# Side-chain swaps in a minibinder against a Faecalibaculum DNA alkylation repair protein

Target, a DNA alkylation repair protein from Faecalibaculum: MKRKEIRESLCRGQPGSVAAGLQDLADPVYQAFFARLVPEGEVLGVKMPALRTWAKGLSEEERQSFMTHLPHRYVEENQAHVLMINEIREFGAAADALRRFAPFADNWAVTDALNPRAFRCDPDTESLACELLRDDNPYAVRMGMLILMRRFLKTDPHLPQILAVRRSHDTLAMMTAWFLAELAIHDPEAVLDVIDTLDWATAKRLGQKVRDSRRIGQNVKDRISEACRRRRPMPVH

Starting minibinder: MSEREAILEQLAILKEDKKDMKEEKEGLVDKLEEEEESNGDDSEEIIEELEEDLEEYDQMIDILRLLIERAEEKLQ

Backbone model:
Amino acid sequence: MKRKEIRESLCRGQPGSVAAGLQDLADPVYQAFFARLVPEGEVLGVKMPALRTWAKGLSEEERQSFMTHLPHRYVEENQAHVLMINEIREFGAAADALRRFAPFADNWAVTDALNPRAFRCDPDTESLACELLRDDNPYAVRMGMLILMRRFLKTDPHLPQILAVRRSHDTLAMMTAWFLAELAIHDPEAVLDVIDTLDWATAKRLGQKVRDSRRIGQNVKDRISEACRRRRPMPVH
Amino acid sequence: MSEREAILEQLAILKEDKKDMKEEKEGLVDKLEEEEESNGDDSEEIIEELEEDLEEYDQMIDILRLLIERAEEKLQ
């Protein structure tokens, strides 16, 4: 087989194959560790600094090809995709890229890397976040909650919309609990006012998040934890 | 090696990686300050590139912080 034919065979890899050069950056020890934290995904073991360097090393043509070939197989490929969305400067392009990616988001390590520079000052960011809250993919909903938590928590957290999300997947209980724990840092009464409406899975996680926080005073921790414990189902028997 | 011990070893490495990245960021801040004072012919382009690099470091530091937090939660 000629060298050209060999290269073409390697480039035509199977659907969901590793992008060129990414697997060479894998660290087996880190792979074992990161896989424990992201059991939902298939992990290569590429550390974030190396992943950023790899992503920056792509030509514009390579980047466009990578971003249009969805779905990706590996957690780190999806993380690289989110890093590329973060660097898009024009809001419309960043929003479109996020909408195209949203159906394929499938774990916290991918969604929680989302922090687009294009969303910092654009007035349409809020409506995009609320659009994501209505997505069928719970990880797209998680990204909507994340945008609201990072950018709108002190102005308009959209708490009624957050609480109205059907928590069909455990990631949403985890994200709602994280959202409420962040809100409790500066508005603990808003959190206390809504705990009695929470399902147990969310209340349990909220209690844990608050107890572990270094930014919440002990009196607030005690009040929230007690309210969360009252959500625990009682055995009928 | 227990799962807890494996997590603790990697957690220590991640914390050192985050510290190293913060130090690298500090170096870029120094370069930005020097370039702002130089007023060279290409200063605006260089300043813009440095500011973009600083934003990327901030994002990477935040991602490492979240990974560290998730690993600490796993130890609970």
């Amino acid at each position: 087989m000629k060298r050209k034919e060999i290269r073409e065979s390697l480039c035509r890899g199977q659907p969901g194959s590793v992008a060129a050069g990414l697997q060479d950056l894998a660290d087996p020890v880190y792979q074992a560790f990161f896989a424990r934290l992201v059991p939902e995904g298939e992990v290569l073991g590429v550390k974030m600094p190396a992943l950023r360097t790899w992503a920056k090393g792509l030509s514009e043509e390579e980047r466009q090809s990578f971003m249009t070939h969805l779905p990706h197989r590996y957690v780190e490929e999806n993380q690289a995709h989110v890093l590329m969305i973060n660097e898009i400067r024009e809001f419309g392009a960043a929003a479109d890229a996020l909408r195209r990616f949203a159906p394929f988001a499938d774990n916290w390590a991918v969604t929680d890397a989302l922090n687009p520079r294009a969303f910092r000052c654009d007035p349409d960011t809020e409506s995009l976040a609320c659009e994501l809250l209505r997505d069928d993919n719970p990880y797209a909903v998680r990204m909507g909650m994340l945008i609201l938590m990072r950018r709108f928590l002190k102005t308009d957290p959209h708490l009624p919309q957050i609480l109205a999300v059907r928590r069909s997947h455990d990631t949403l209980a985890m994200m709602t609990a994280w959202f409420l724990a962040e809100l409790a840092i500066h508005d603990p009464e808003a959190v206390l006012d809504v705990i009695d409406t929470l399902d147990w899975a969310t209340a349990k996680r909220l209690g844990q998040k608050v107890r572990d926080s270094r930014r919440i005073g002990q009196n607030v921790k005690d009040r929230i934890s007690e309210a969360c414990r009252r959500r625990r189902p009682m055995p009928v028997h | 090696m227990s799962e807890r011990e494996a997590i603790l070893e990697q957690l220590a490495i991640l914390k050192e990686d985050k510290k190293d990245m913060k130090e690298e960021k500090e170096g870029l801040v120094d370069k930005l300050e020097e370039e702002e004072e130089s007023n060279g012919d290409d200063s605006e382009e260089i300043i813009e590139e440095l500011e973009e690099d600083l934003e990327e470091y901030d994002q990477m530091i935040d991602i490492l912080r979240l990974l560290i937090e998730r690993a600490e939660e796993k130890l609970q």

All structures and binding effects described here are computational predictions, not experimental measurements.

## 1. Candidate M60V

With M60V, in the binder's second helix, computed binding goes up. Valine rests against target M48 and R52, as methionine did. Elsewhere, binder D17 gains a salt bridge to target K47, and binder L64 reaches target P49. The shorter side chain may let the helices settle more closely. This becomes the best design so far.

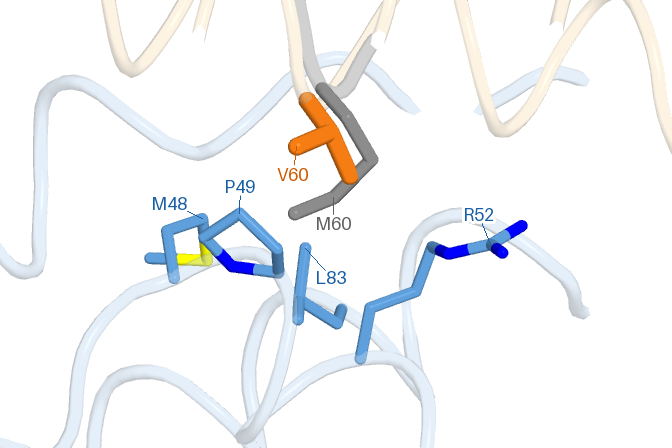
M60V near target M48, P49, R52 and L83, with the old side chain gray, the new one orange and target residues blue. These views use one predicted model apiece and draw its polar contacts as dashes; the description keeps to bonds found in a majority of the models.

## 2. Candidate E56K

The second-helix swap E56K is predicted to destabilize the complex. Glutamate formed salt bridges with target R52 and K56, despite lying near the acidic target E87. Lysine keeps only a contact with E87, and binder D17 and E55 also lose salt bridges. A positive charge probably sits poorly beside two basic target residues. The swap is dropped.

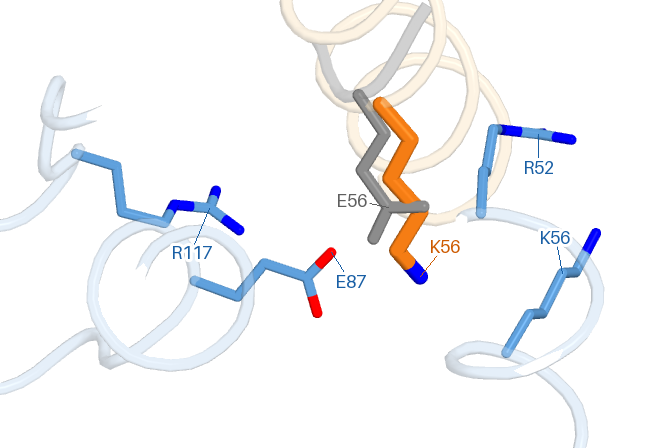
E56K with target R52, K56, E87 and R117.

## 3. Candidate Y57R

Y57R, in the second helix, is predicted to be harmless. Arginine lies against target R52 as tyrosine did, but brings two positive charges together, and binder D53 and E56 lose their salt bridges to target K56. The contacts do not explain why this costs so little. Tyrosine stays.

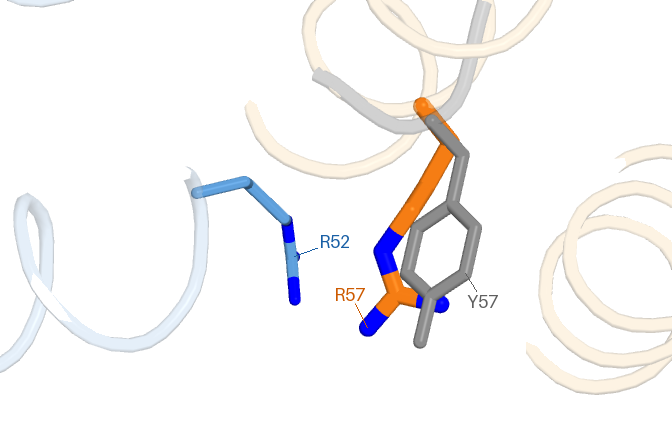
Y57R beside target R52.

## 4. Candidate A6L and E56S

Together, A6L in the first helix and E56S in the second are predicted to be helpful. Alanine had no lasting contact, whereas leucine covers target A32 and F33. Serine gives up glutamate's salt bridges but hydrogen-bonds to target R52, still touches target K56 and removes a negative charge near target E87. Binder D53 now pairs with R52.

Added nonpolar contact and reduced repulsion are both plausible causes, and neither swap is tested alone. Both join M60V in the best design so far.

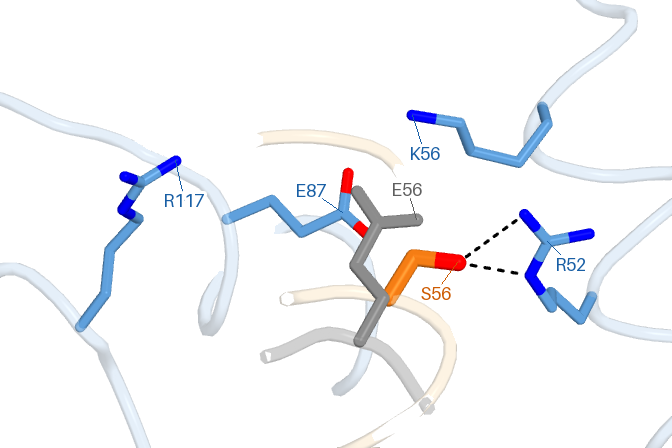
E56S with target R52, K56, E87 and R117.

## 5. Candidate I63M and K74L

Computed binding holds steady with the second-helix swaps I63M and K74L. Methionine keeps target M48 and A113 and exchanges L83 for A109. Leucine retains lysine's contact with target L37 and adds R36, while binder Q59 loses its hydrogen bond to the backbone of target N115. Gains and losses may cancel, and neither swap is kept.

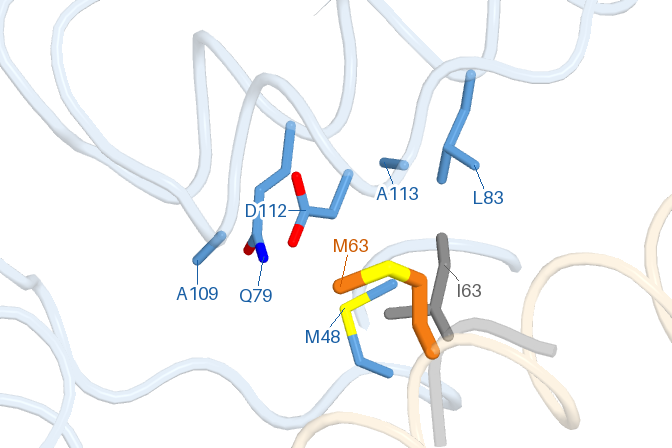
I63M among target M48, Q79, L83, A109, D112 and A113.

## 6. Candidate E3D and L6M

The first-helix pair E3D and L6M is predicted to be harmless. Aspartate turns a simple contact with target R36 into a salt bridge. Methionine covers target A32 and F33, like leucine, and also reaches R36. Both preserve the chemistry of their positions, which may explain the even result. The best design so far stands.

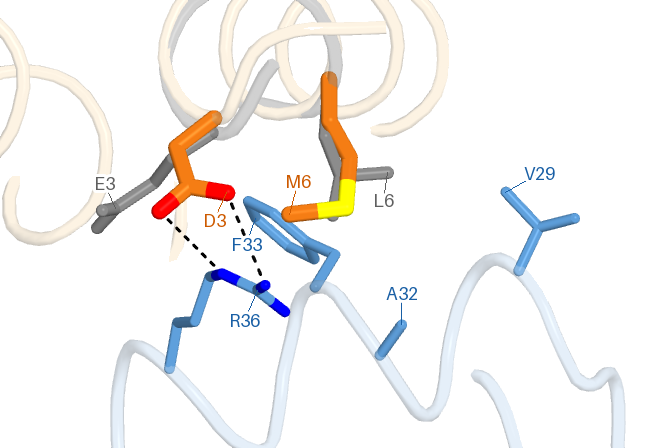
L6M and E3D with target V29, A32, F33 and R36.

## 7. Candidate E52S and L67M

Combining E52S and L67M, both in the second helix, leaves computed binding about level. Serine replaces a salt bridge to target R89 with hydrogen bonds to target K56 and E87. Methionine stays against target F34 but trades W108 for Y30. Each swap exchanges partners of broadly similar character, and neither is carried forward.

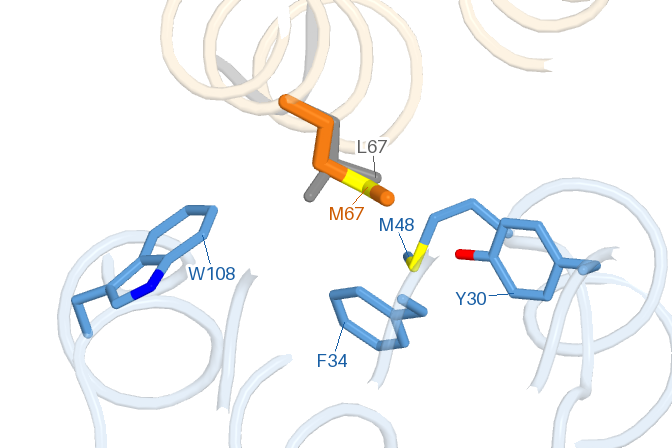
L67M among target Y30, F34, M48 and W108.

## 8. Candidate E34A and L67M

Pairing first-helix E34A with second-helix L67M is predicted neither to stabilize nor to destabilize the complex. Binder position 34 has no persistent partner on the target as glutamate or alanine. Methionine again meets target Y30 and F34, where leucine met F34 and W108, suggesting that this aromatic patch accepts either greasy side chain. Both swaps are set aside.

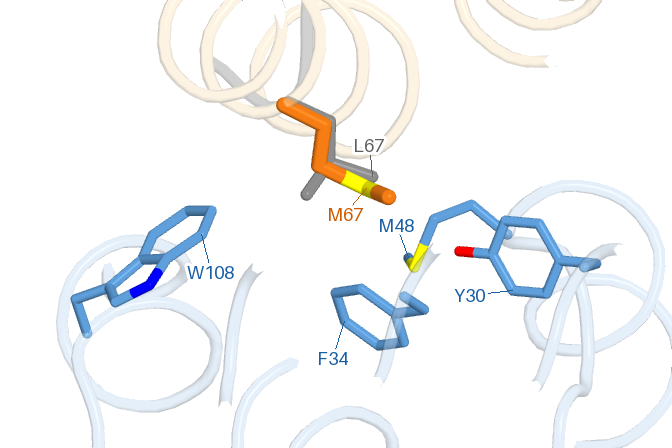
L67M with target Y30, F34, M48 and W108.

## 9. Candidate D17G and V60I

Computed binding goes down with D17G in the first helix and V60I in the second. The binder docks differently. Position 17 leaves target P49 and only grazes F33, while position 60 moves from target M48 and R52 to Y30, F34, L37 and W108. Glycine may loosen the helix, or isoleucine may fit the original site poorly; the two effects cannot be separated. The pair is discarded.

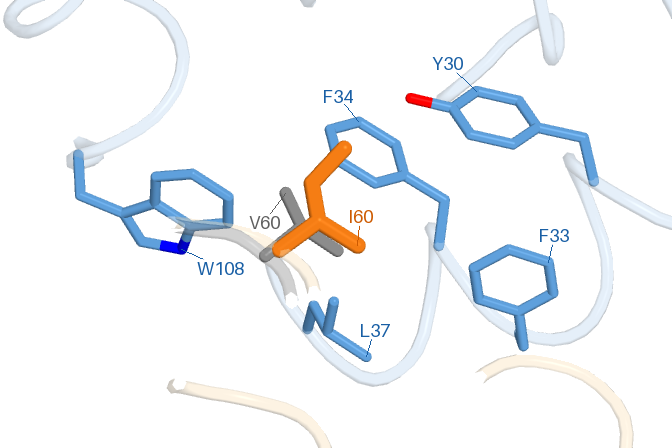
V60I with target Y30, F33, F34, L37 and W108, the old binder overlaid on the new pose.

## 10. Candidate L14E

L14E, in the first helix, is predicted to be harmful. Leucine leaned on the ring of target F33, but glutamate finds no consistent partner, and the binder shifts to another placement. A charged group is a poor substitute against an aromatic surface, so this nonpolar contact likely helps hold the binder in position. Leucine is retained.

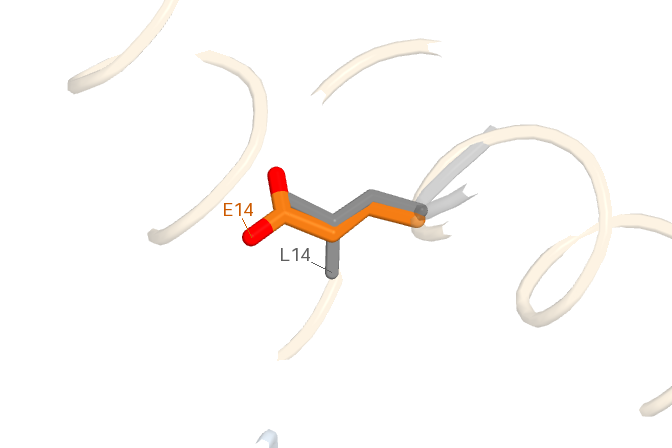
L14E with the old binder overlaid on the new pose and no target residue near enough to draw.

## 11. Candidate L64F and E72A

The second-helix swaps L64F and E72A are together predicted to destabilize the complex. Phenylalanine adds target P49 to leucine's contact with M48, and alanine loses a marginal contact with target R214. Binder E52 and E55 gain interactions with target R117, but binder I63 parts from target L83 and binder L67 from target W108. The bulky ring may push the helix outward, although neither swap is isolated. Neither is kept.

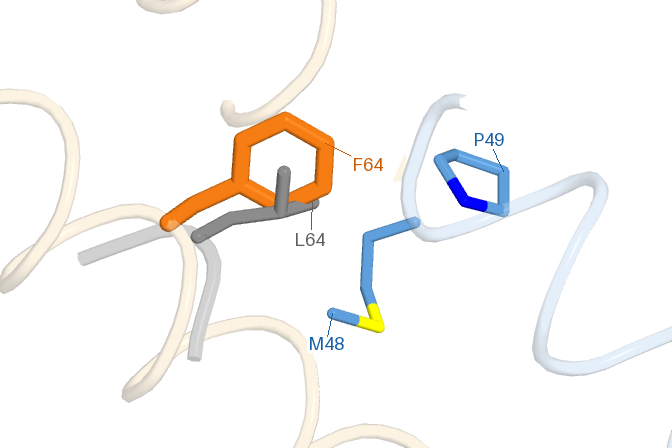
L64F beside target M48 and P49.

## 12. Candidate V60T and I63M

Little changes in computed binding with V60T and I63M in the second helix. Threonine, close to valine in shape, keeps target M48 and R52, which suggests that compact shape matters more here than strict hydrophobicity. Methionine holds target M48 and A113 but loses L83. The best design so far is unchanged.

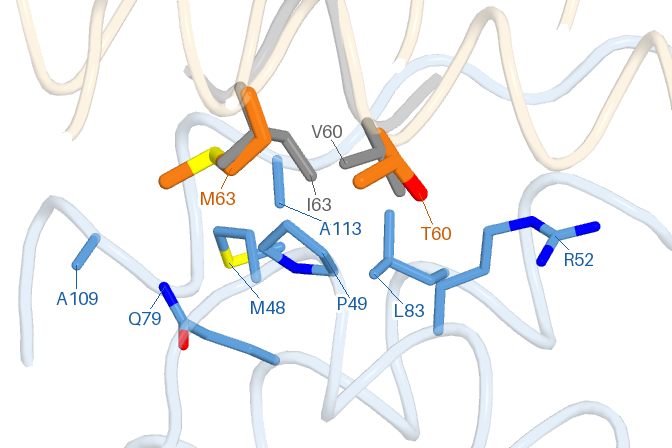
I63M and V60T with target M48, P49, R52, Q79, L83, A109 and A113.

## 13. Candidate D62F

D62F, in the second helix, is predicted to be harmless. Aspartate only brushed target N115, whereas phenylalanine spreads over target A113, N115 and R150. There appears to be room for a ring, but this partly polar surface may offer it little reward. The swap is not adopted.

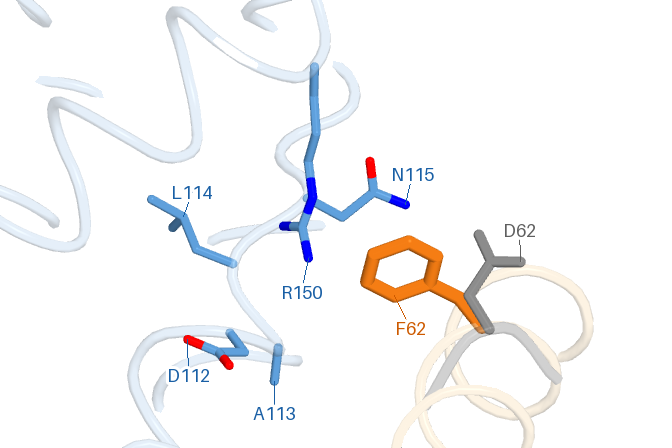
D62F with target D112, A113, L114, N115 and R150.

## 14. Candidate I13V and Q59D

First-helix I13V and second-helix Q59D leave computed binding essentially unchanged. Either residue at binder position 13 only skims target K47. Aspartate keeps glutamine's hydrogen bond to target N86, loses the one to the N115 backbone, and adds an L83 contact and a salt bridge to R117. Binder I63 and L67 each lose a nonpolar contact, perhaps offsetting the gains. Neither swap is retained.

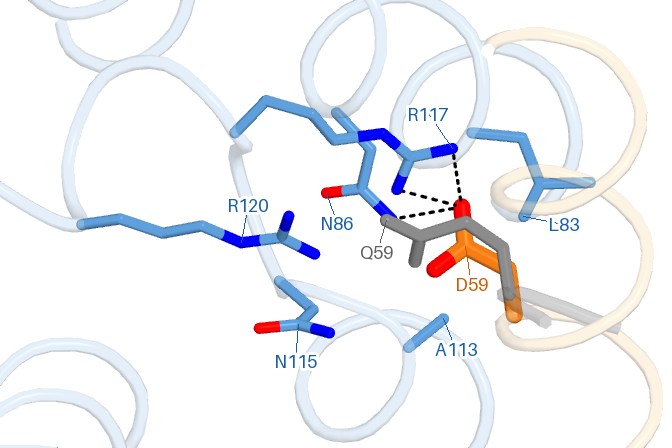
Q59D with target L83, N86, A113, N115, R117 and R120.

## 15. Candidate E52S

On its own, the second-helix swap E52S is predicted to be harmless. The salt bridge to target R89 gives way to a hydrogen bond with target K56. That bridge therefore seems dispensable, at least when another polar contact replaces it. Glutamate stays.

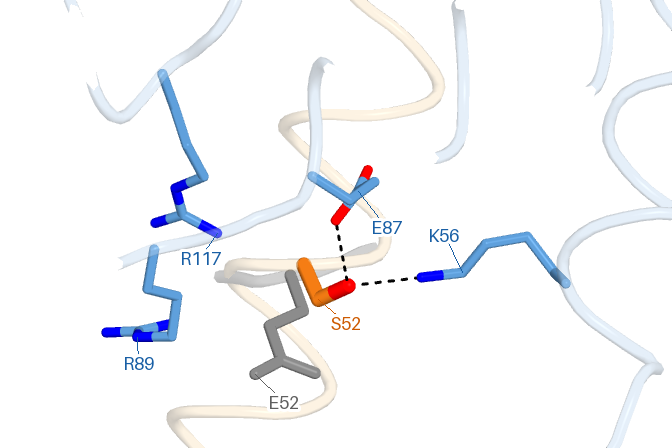
E52S with target K56, E87, R89 and R117.

## 16. Candidate I13D and R70N

With I13D in the first helix and R70N in the second, computed binding goes down. The binder reorients, taking position 13 from the edge of target K47 to R36. Arginine lay along target W108 and formed a salt bridge with D112, despite nearby R142 and K209; asparagine merely grazes target D170. Losing that long cationic side chain is a plausible cause, though the new aspartate may contribute. Both swaps are dropped.

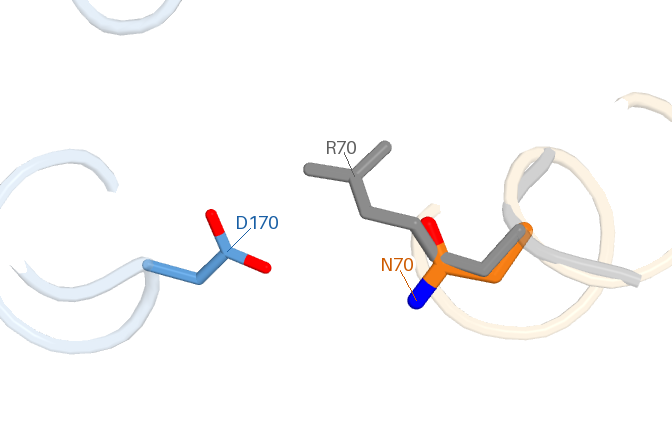
R70N near target D170, with the old binder overlaid on the new pose.

## 17. Candidate L67M

Computed binding stays about the same with L67M alone. This second-helix position again keeps target F34 and exchanges W108 for Y30. The result agrees with both paired tests, suggesting that leucine and methionine serve this patch similarly. Leucine remains.

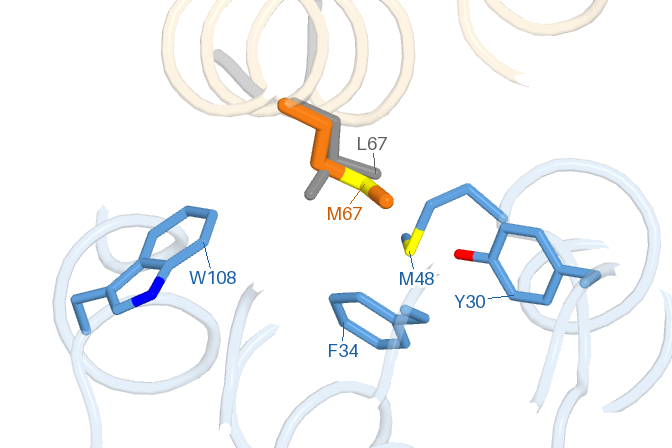
L67M near target Y30, F34, M48 and W108.

## 18. Candidate D17V and Y57L

D17V in the first helix, combined with Y57L in the second, is predicted to be harmful. The binder sits differently: position 17 moves from target P49 to F33, and leucine loses tyrosine's contact with target R52. Both candidates that replace binder D17 change the docking, hinting that it helps set the orientation, but each carries a second swap. The pair is not kept.

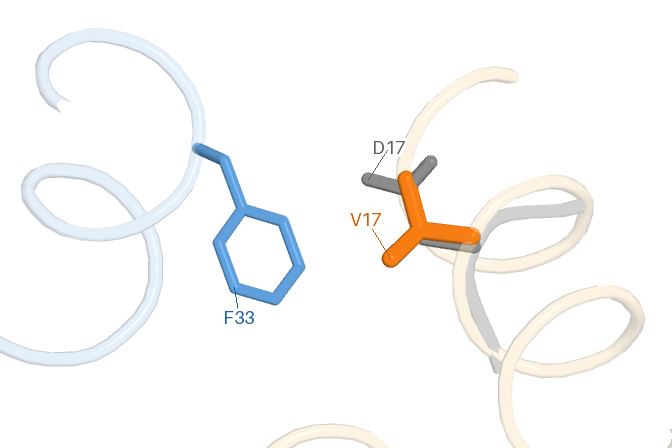
D17V beside target F33, with the old binder overlaid on the new pose.

## Final design and what the target favors

The best design overall is candidate 4, which carries A6L, E56S and M60V. Its computed binding is above that of the starting design, and its interface is predicted with confidence.

Final sequence: MSERELILEQLAILKEDKKDMKEEKEGLVDKLEEEEESNGDDSEEIIEELEEDLESYDQVIDILRLLIERAEEKLQ

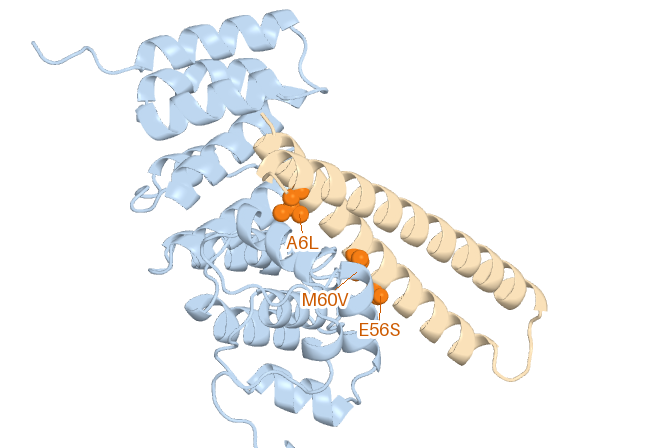
The whole final complex, with the target pale blue, the binder pale orange and the side chains that differ from the start as orange spheres.

The predictions favor nonpolar side chains along both helices. Binder L6, I7 and L14 gather on target F33, with L14 the best supported by a single swap. Position 60 suits a compact valine or threonine against target M48 and R52. Positions 63 and 67 take medium-sized hydrophobic residues, including methionine, facing target M48 and A113 and the aromatic patch around F34, respectively.

Among polar positions, the favored design places a small, neutral serine at 56 and an aspartate at 53, next to target R52 and K56. It keeps a hydrogen-bonding side chain at 59 for target N86 and arginine at 70 for target W108 and D112. Additional contacts at binder positions 3, 62 and 74 bring no evident predicted gain.

The predictions argue against glutamate at binder position 14 and lysine at 56. With less certainty, because the swaps come in pairs, they also disfavor replacing binder D17 or R70 and placing a bulky ring at 64.